The starting design is a nanobody set against a bacterial methyl-accepting chemotaxis protein.

Target sequence: MSQTSVGLTADQVVSALGLPAAAMVNQRVPKKLLLENGAPTAADRKLIQDHIEAVTWVAALKPANVGVPDYQDAQRTYLELAVLSVVLQDLGATDPQSTKVHRIGELLHRAIPYPVLLVLQDGDRLFMSLCHIRWAQKETDKTVLDGEHLFAMLAPDAFRSAFLAALALNQQPRADLFALYQGWMDTVSAWQAAAVSGRFALSESPAQATERRAALHRCRELDAQIASLRSAASKEKQVARQVAVNLEIKALLADRQRIAANV

Starting nanobody: EVQLVESGGGLVQPGGSLRLSCAASGRTLKKYDAGWFRQAPGQEREFVALINWFIGYADYSDSAKGRFTISRDNAKNTVYLQMNSLKPEDTGVYFCAAINVLSGGKRYWGQGTQVTVSS

Structure prediction before any mutation:
Amino acid sequence: MSQTSVGLTADQVVSALGLPAAAMVNQRVPKKLLLENGAPTAADRKLIQDHIEAVTWVAALKPANVGVPDYQDAQRTYLELAVLSVVLQDLGATDPQSTKVHRIGELLHRAIPYPVLLVLQDGDRLFMSLCHIRWAQKETDKTVLDGEHLFAMLAPDAFRSAFLAALALNQQPRADLFALYQGWMDTVSAWQAAAVSGRFALSESPAQATERRAALHRCRELDAQIASLRSAASKEKQVARQVAVNLEIKALLADRQRIAANV
Amino acid sequence: EVQLVESGGGLVQPGGSLRLSCAASGRTLKKYDAGWFRQAPGQEREFVALINWFIGYADYSDSAKGRFTISRDNAKNTVYLQMNSLKPEDTGVYFCAAINVLSGGKRYWGQGTQVTVSS
């Protein structure tokens, strides 16, 4: 009974990161700053205004306080990583597929011009969100999202202890801040992979981590295609067309099974 | 290009206080991390304090923490360092710095202002 009432909390995830005291900031991020920098539509502004209770800049990881060099290439500079905690409100049952939480995470990554590890809490639901950034090609002093927005709900399961241990800063690559941030992304990807494979395992190499992410991405695409076809099949009145759609679903399920073996 | 001019240095007795100012021109400091470094004779330039451009959190060296306070006034395009409880070890040239985080971390420096803590 106590296990079911004790899900993961944002504080537990932040604690599991094992951040040095020198990196801690713990300051509120004003909503106004988020609205000015990351709300392209009226609907996006409403999400931020209505559903974000608080955003806290928990930590700033810099070379001097974590002992990990900064990173720079032609597309980006990582002088610091940010850890932010987000308390959400008034979502509950109105967002059962976490679509609004996912969009809020994306908006925060767009509004904050740093590589951010987001920990988002909506009641008993806990999420992590990460996305690389790069320089905008045509706008000075602006960043844009680069690549996949990694977004995961952290449901209670058997992998909790292994996952939390793997998040620790001292378990991440330390070549530079980009490698460190990617290590966090790979750890979260291993969590997502466990839902498909039934076991939590970190990748053995950057190449395997890349292949795992590609396989997870393809599985999500197939799942979306299958869901669309199942909806079409449920609405189809003609038996011959139902059969054709169901055969296509069966082929996609076979492809998904084959790809999931690489997860 | 941003240009930085420091002021407020001088001679002060141990335990005294000084307030350094750094006026910026050419560009607004709104999108720069801004702060202070110092250099004692024969030493490397060392970090003292920095204020984050985005949310304004302050970062201090161990020697400055608890004694120095950094602040900025965007309307005056100026960053300040309030130095209290000064010690002889704080003696040196204090340089204002602006760091363009959004453009690869390019650093801009002022000419420096002398702070001497001596009885």
């Amino acid at each position: 009974m106590s296990q079911t009432s004790v899900g993961l909390t944002a504080d537990q995830v932040v604690s599991a990161l094992g951040l040095p005291a020198a990196a801690m900031v713990n300051q509120r991020v004003p909503k106004k700053l988020l609205l000015e920098n990351g709300a392209p539509t009226a609907a996006d502004r409403k999400l931020i205004q209505d559903h974000i209770e608080a955003v806290t800049w928990v930590a700033a990881l810099k070379p001097a306080n974590v002992g990990v060099p900064d990173y720079q290439d032609a597309q980006r500079t990582y002088l610091e990583l940010a850890v932010l905690s987000v308390v959400l409100q008034d979502l509950g049952a109105t967002d059962p597929q976490s679509t609004k939480v996912h969009r809020i995470g994306e908006l925060l990554h767009r509004a904050i011009p740093y590589p951010v590890l987001l920990v988002l809490q909506d009641g008993d639901r806990l999420f992590m969100s990460l996305c690389h950034i790069r320089w905008a090609q045509k706008e000075t002093d602006k960043t844009v999202l680069d690549g996949e927005h990694l977004f995961a709900m952290l449901a209670p399961d058997a992998f909790r202890s292994a996952f939390l241990a793997a998040l620790a800063l001292n378990q991440q690559p330390r070549a530079d801040l980009f490698a460190l941030y990617q290590g966090w992304m790979d750890t979260v990807s291993a969590w997502q992979a466990a839902a498909v494979s039934g076991r939590f395992a970190l990748s053995e190499s950057p190449a395997q981590a890349t292949e795992r992410r590609a396989a997870l991405h393809r599985c999500r695409e197939l799942d979306a295609q299958i869901a669309s076809l199942r909806s079409a099949a449920s609405k189809e009145k003609q038996v011959a067309r139902q059969v054709a759609v169901n055969l296509e679903i069966k082929a996609l399920l076979a492809d998904r099974q084959r790809i999931a073996a690489n997860v | 290009e941003v240009q930085l001019v420091e002021s407020g240095g001088g001679l002060v007795q141990p335990g005294g206080s000084l307030r350094l100012s750094c006026a910026a021109s050419g560009r607004t400091l709104k999108k720069y991390d801004a702060g202070w470094f110092r250099q004692a004779p024969g030493q490397e330039r060392e970090f003292v304090a920095l204020i984050n451009w985005f949310i304004g959190y302050a970062d201090y060296s161990d020697s400055a923490k608890g004694r120095f306070t950094i602040s900025r006034d965007n309307a005056k395009n100026t960053v300040y360092l309030q130095m209290n409880s000064l010690k002889p070890e704080d003696t040196g040239v204090y340089f204002c710095a602006a760091i363009n985080v959004l453009s690869g971390g390019k650093r801009y420096w002022g000419q420096g202002t002398q702070v001497t803590v001596s009885s």

Residues are numbered sequentially along each chain, not by an antibody scheme. The binder's CDR2 loop lies on a mostly nonpolar patch that includes the target's Trp57, Pro113 and Tyr114, with Lys62 and Glu80 nearby. CDR3 reaches the target's Leu79, Trp135 and Asp141. All structures and outcomes here are computed, and none has been confirmed by experiment.

Each variant is compared with the baseline, the best design so far. Changes are always in the binder.

## Variant 1

Is binding lost with Tyr57 to Arg and Ser103 to Gly? Tyr57 rests on the target's Val25, Trp57, Ala60 and Lys62 and hydrogen-bonds to Glu80, while Ser103 hydrogen-bonds to Asp141.

Yes, predicted binding declines. Arginine forms a salt bridge with Glu80, but keeps only Val25 as a packing partner and brings positive charge near Lys62. Glycine gives up the bond to Asp141. Either change could be responsible.

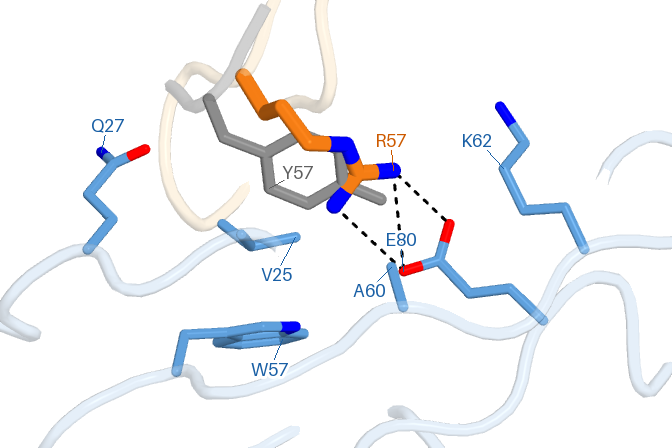
Tyr57 to Arg near the target's Val25, Trp57, Lys62 and Glu80, with the old side chain gray, the new one orange and target residues blue. These views use one predicted model apiece and draw its polar contacts as dashes; the text counts only contacts that most of the models share.

## Variant 2

How would binding shift with Asp59 to Glu and Leu102 to Phe? Asp59 forms a salt bridge with the target's Lys62, and Leu102 lies against Pro113, Trp135 and Asp141.

It is predicted to strengthen. The longer glutamate keeps the salt bridge and also packs along Lys62. Phenylalanine meets the same partners as leucine, perhaps covering them more fully. The credit cannot be divided, and both changes enter the baseline.

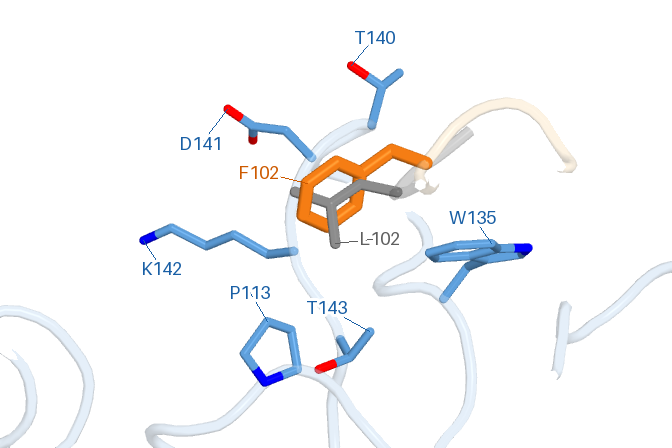
Leu102 to Phe beside the target's Pro113, Trp135 and Asp141.

## Variant 3

Would Tyr32 to Leu, Val101 to Leu and Ser103 to Arg compromise the binder's hold? Val101 touches the target's Leu79, and the other two have no lasting contact in this baseline.

Unlikely; the modelled hold tightens. Leu101 spans the target's Leu79 and Tyr114, a plausible benefit of its longer reach, though it is not tested alone. Leu32 makes no steady contact, and Arg103 only grazes Thr140. The binder's Arg27 replaces its Lys31 in a salt bridge with the target's Asp141. All three changes are kept.

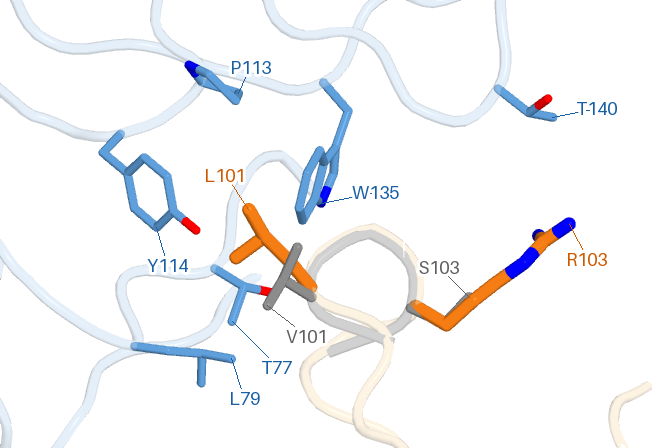
Val101 to Leu and Ser103 to Arg near the target's Leu79, Tyr114 and Thr140.

## Variant 4

Is binding lost with Lys31 to Pro, Asp33 to Glu and Phe54 to Tyr? Lys31 leans on the target's Asp141, Asp33 brushes Tyr114, and Phe54 nestles among Leu33, Trp57, Ile112, Pro113 and Tyr114.

Yes, predicted binding falls sharply. Pro31 loses contact, and Glu33 pairs with the target's Lys62 but sits near the like-charged Glu80. Tyr54 bonds to the backbone of Ala111 while leaving Tyr114, and the binder's Trp53 loses its contacts with Pro113 and Tyr114. The new polar bonds apparently do not make up for the disturbed packing.

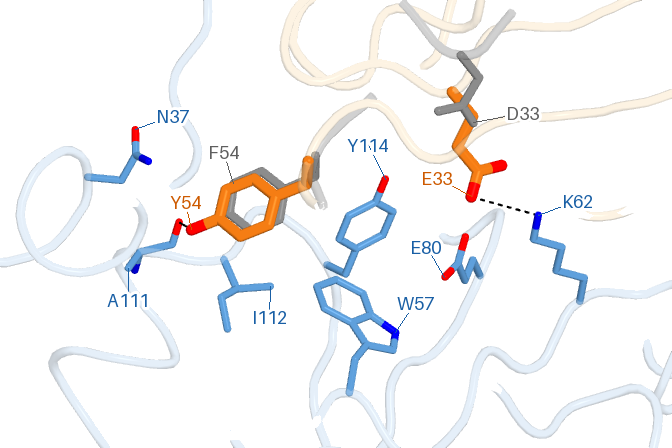
Phe54 to Tyr and Asp33 to Glu near the target's Lys62, Glu80, Ala111 and Tyr114.

## Variant 5

How would binding shift with Phe54 to Arg and Tyr57 to Ile? Phe54 fills the nonpolar patch, while Tyr57 covers the target's Val25, Trp57 and Ala60 and bonds to Glu80.

It is predicted to weaken greatly, and no reliable binding arrangement emerges. Removing two rings and putting a charge against nonpolar surface is a likely cause.

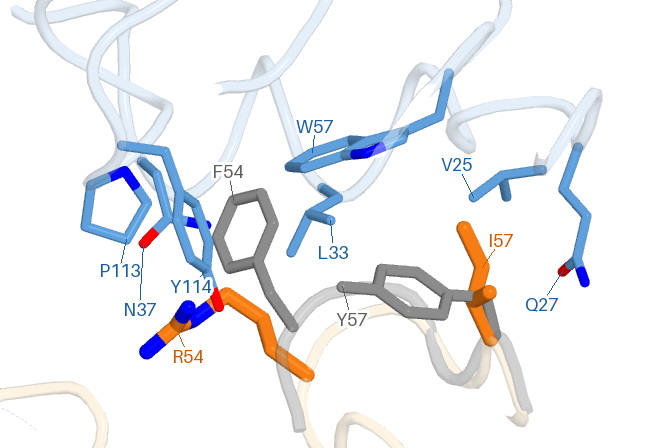
Phe54 to Arg and Tyr57 to Ile, laid onto the baseline's pose near the target's Val25, Leu33, Trp57 and Tyr114.

## Variant 6

Would Tyr57 to Asn alone compromise the hold? This tyrosine links the target's Val25, Trp57, Ala60 and Glu80.

Yes, the modelled hold is severely compromised. Asparagine reaches only Val25, and the binder's Trp53 and Phe54 both lose contact with the target's Tyr114. Tyrosine probably suits this spot because its ring covers nonpolar surface while its hydroxyl reaches Glu80.

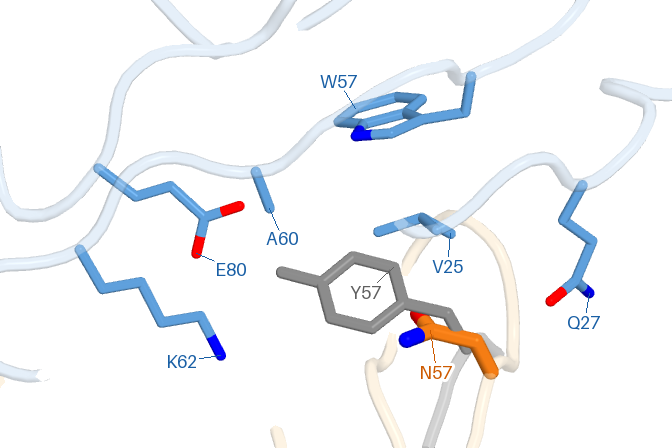
Tyr57 to Asn beside the target's Val25, Trp57, Ala60 and Glu80.

## Variant 7

Is binding lost with Ile55 to Asn? Ile55 sits against the target's Val29 and Trp57.

Yes, predicted binding drops steeply. Asparagine keeps Trp57 but leaves Val29, and the binder's Trp53 and Phe54 again part from the target's Tyr114. The two side chains are similar in size, so isoleucine's nonpolar, branched shape probably helps seat the loop.

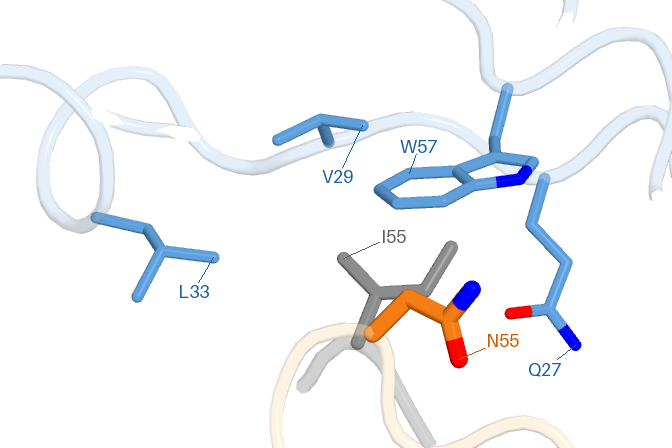
Ile55 to Asn beside the target's Val29 and Trp57.

## Variant 8

How would binding shift with Asn52 to Ser, Ile55 to Ser and Arg103 to Met? Asn52 hydrogen-bonds to the target's Tyr114, Ile55 touches Val29 and Trp57, and Arg103 skims Thr140.

It is expected to weaken greatly. The binder settles into a different position, with Met103 against a broad surface including the target's Arg76, Tyr78, Ile133 and Trp135. Both serines touch the target's Trp57, but the binder's residues 52 and 53 no longer bond to Tyr114. Methionine's new contacts seem a poor trade for the original seating of CDR2.

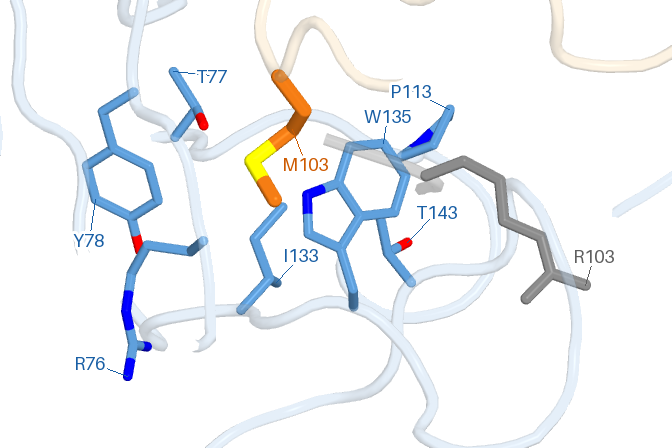
Arg103 to Met near the target's Arg76, Tyr78, Ile133 and Trp135, with the old binder laid onto the new pose.

## Variant 9

Would Arg27 to Trp compromise the hold? This CDR1 arginine forms a salt bridge with the target's Asp141.

Unlikely; the modelled hold stays about the same. Tryptophan finds no steady partner, but the binder's Lys31 takes over the salt bridge, which may explain the tolerance. The baseline keeps Arg27.

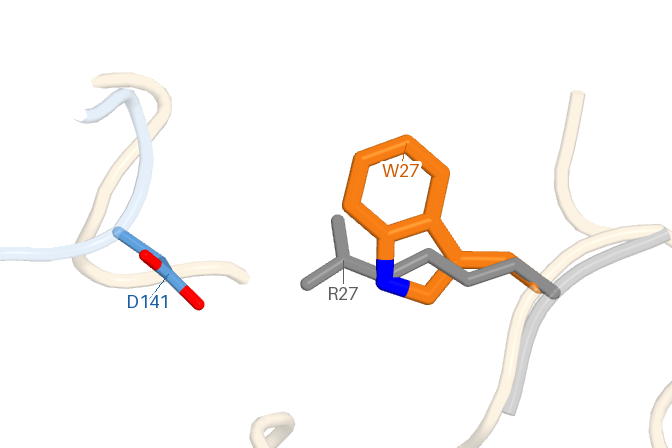
Arg27 to Trp near the target's Asp141.

## Variant 10

Is binding lost with Asn100 to Asp? Asn100 has only a glancing contact with the target's Asp141.

No, predicted binding improves, and Asp100 joins the baseline. It has no steady target contact, and the binder's Arg27 loses its salt bridge. Arg103 pairs with the target's Asp141 in the new baseline, but the contacts do not clearly explain the gain.

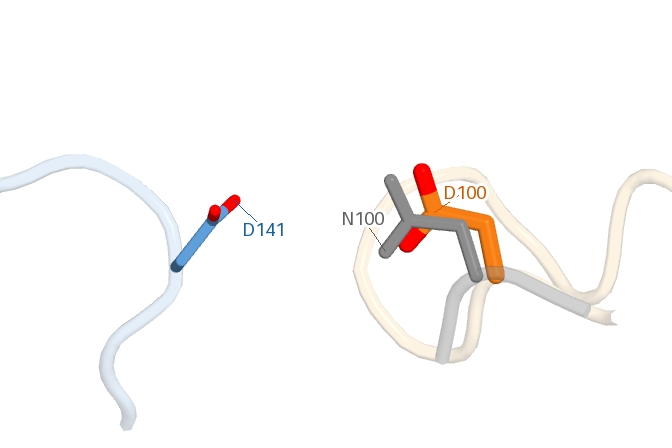
Asn100 to Asp near the target's Asp141.

## Variant 11

How would binding shift with Asn52 to Arg, Leu101 to Val and Phe102 to Leu? Asn52 bonds to the target's Tyr114, Leu101 touches Leu79 and Tyr114, and Phe102 lies against Pro113, Trp135, Asp141 and Lys142.

It is predicted to weaken considerably. Arg52 keeps the Tyr114 bond and pairs with Glu80, but approaches the positive Lys62. Val101 loses contact, and Leu102 leaves Pro113 and Lys142. The binder's Trp53 and Phe54 also let go of the target's Tyr114, so lost packing may outweigh the new salt bridge.

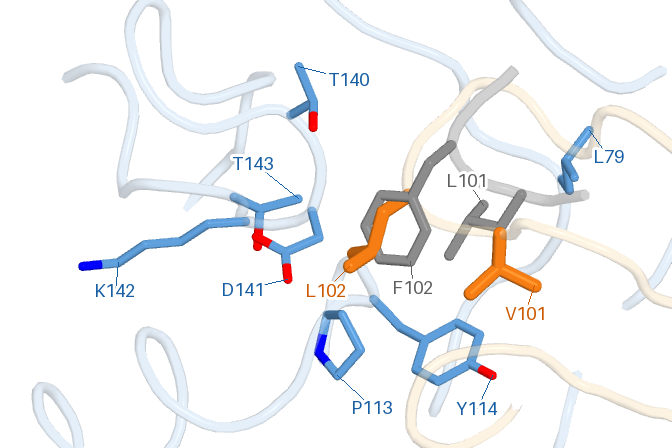
Phe102 to Leu and Leu101 to Val near the target's Leu79, Pro113, Tyr114 and Asp141.

## Variant 12

Would Trp53 to Glu, Phe54 to Val and Phe102 to Met compromise the hold? All three rings touch the target's Pro113, with Trp53 also bonding to Tyr114, Phe54 filling the nonpolar patch and Phe102 reaching Trp135.

Yes, badly, according to the prediction, which yields no trustworthy placement of the binder. Smaller or charged replacements probably cannot cover the surface around Pro113, though no one change can be singled out.

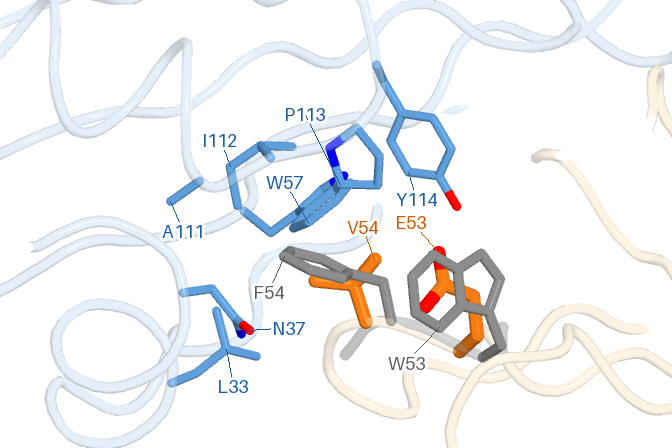
Phe54 to Val and Trp53 to Glu near the target's Trp57, Pro113 and Tyr114.

## Variant 13

Is binding lost with Leu50 to Gln, Phe102 to Tyr and Arg103 to Lys? Leu50 brushes the target's Lys62, Phe102 stretches from Pro113 to Lys142, and Arg103 pairs with Asp141.

Yes, computed binding declines sharply. Gln50 still only brushes Lys62. Tyr102 bonds to the backbone of Asp141 but leaves Pro113, and Lys103 makes no steady contact despite keeping the charge. Both CDR3 losses could contribute.

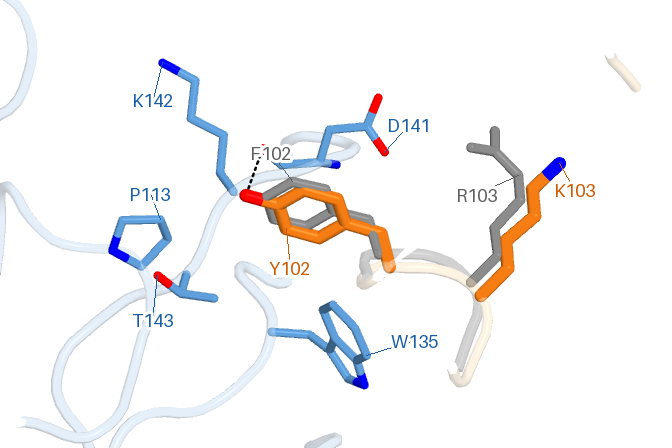
Phe102 to Tyr and Arg103 to Lys near the target's Pro113, Trp135 and Asp141.

## Variant 14

How would binding shift with Phe54 to Tyr, Leu101 to Phe and Phe102 to Tyr? Phe54 occupies the nonpolar patch, Leu101 spans the target's Leu79 and Tyr114, and Phe102 touches Pro113, Trp135, Asp141 and Lys142.

It is predicted to weaken. Tyr54 keeps its packing partners and bonds to the backbone of Ala111. Phe101 trades Leu79 for Pro113, while Tyr102 bonds to the backbone of Asp141 and leaves Pro113 and Lys142. Added hydroxyls may not repay the cost of shedding water and rearranging the fit.

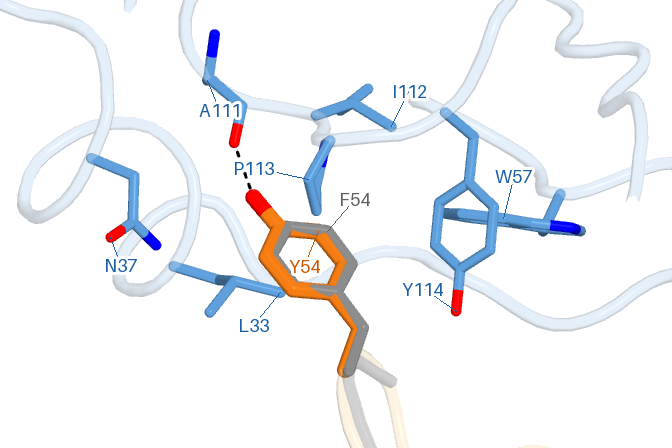
Phe54 to Tyr among the target's Leu33, Trp57, Ala111 and Tyr114.

## Variant 15

Would Phe54 to Tyr, Phe102 to Met and Gly104 to Ile compromise the hold? Both phenylalanines touch the target's Pro113 and its surroundings, while Gly104 lightly meets Gln72, Thr77 and Leu79.

Yes, the modelled hold loosens greatly. Ile104 packs against those three residues and Asp70, and Tyr54 bonds to Asn37 and the backbone of Ala111. However, Tyr54 and Leu101 leave the target's Tyr114, Met102 leaves Pro113, and Arg103 loses its salt bridge. Gains at the edge seem unable to offset losses at the center.

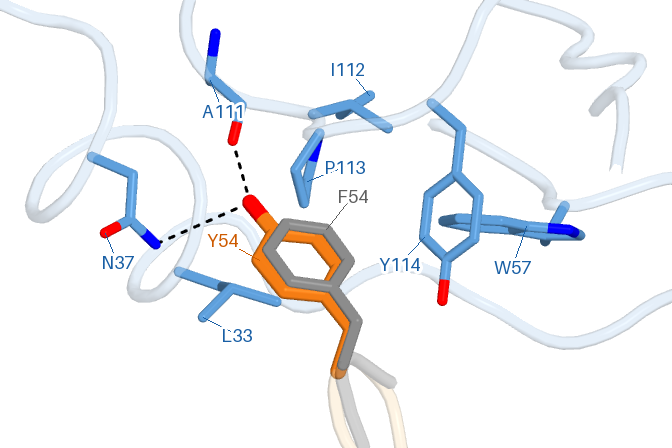
Phe54 to Tyr near the target's Asn37, Ala111 and Tyr114.

## Variant 16

Is binding lost with Asp33 to Ala, Phe54 to Asp and Phe102 to Leu? Asp33 sits near the target's like-charged Glu80, and the phenylalanines flank Pro113.

Yes, predicted binding falls heavily, leaving no dependable model of the complex. Alanine removes a possible repulsion, but a short, charged aspartate in the nonpolar patch plausibly overwhelms any benefit.

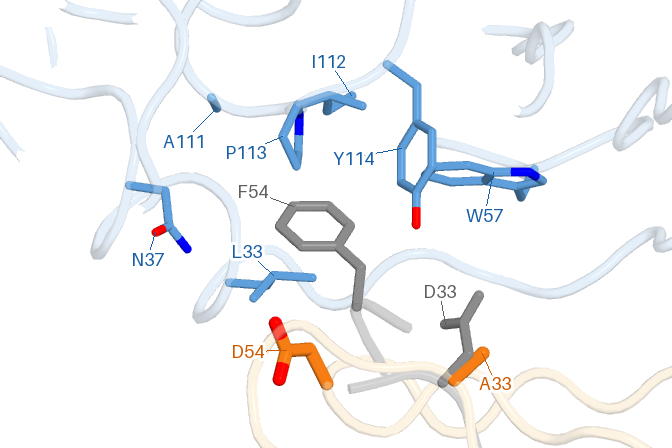
Phe54 to Asp and Asp33 to Ala, laid onto the baseline's pose near the target's Leu33, Trp57 and Tyr114.

## Variant 17

How would binding shift with Asp33 to Glu alone? Asp33 lies close to the target's Glu80.

It is predicted to weaken greatly. Glu33 hydrogen-bonds to the target's Tyr114, and the binder's Lys31 replaces Arg103 as the partner of Asp141. These contacts do not explain so large a drop. The same change may have contributed to the decline in variant 4.

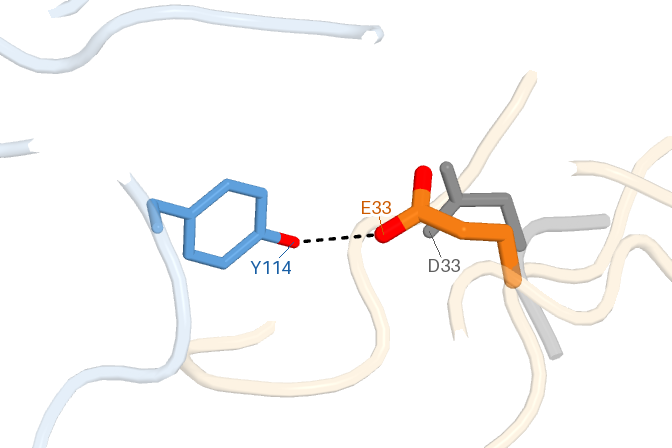
Asp33 to Glu beside the target's Tyr114.

## What this target wants

The best design is variant 10, which carries Tyr32 to Leu, Asp59 to Glu, Asn100 to Asp, Val101 to Leu, Leu102 to Phe and Ser103 to Arg. It is predicted to bind far better than the start, with a confidently modelled interface.

Final nanobody: EVQLVESGGGLVQPGGSLRLSCAASGRTLKKLDAGWFRQAPGQEREFVALINWFIGYAEYSDSAKGRFTISRDNAKNTVYLQMNSLKPEDTGVYFCAAIDLFRGGKRYWGQGTQVTVSS

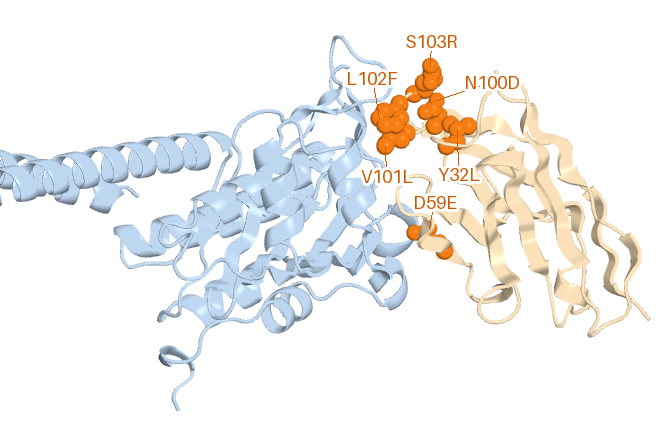
The final complex, with the target pale blue, the binder pale orange and side chains that differ from the start as orange spheres.

The predictions favor an intact CDR2 with large, mostly nonpolar side chains. Phe54 fills the patch between the target's Leu33, Trp57, Ile112, Pro113 and Tyr114, while Asn52 and Trp53 hydrogen-bond to Tyr114. Ile55 covers the target's Val29 and Trp57, and Tyr57 combines ring packing with a bond to Glu80. Positions 55 and 57 have the clearest evidence, since each is changed alone.

In CDR3, the predictions favor leucine at 101, spanning the target's Leu79 and Tyr114, and phenylalanine at 102, against Pro113 and Trp135. Around this core, Glu59 and Arg103 complement the target's Lys62 and Asp141. These preferences come from combined changes, whereas Asp100 helps on its own for unclear reasons.

The predictions argue against small polar residues at 55 or 57 and against lengthening Asp33 to glutamate. Every variant that replaces Phe54 or Phe102 also fares worse, even with tyrosine, although always alongside other changes. An extra hydrogen bond or salt bridge is not favored when it costs packing around the target's Trp57, Pro113 and Tyr114.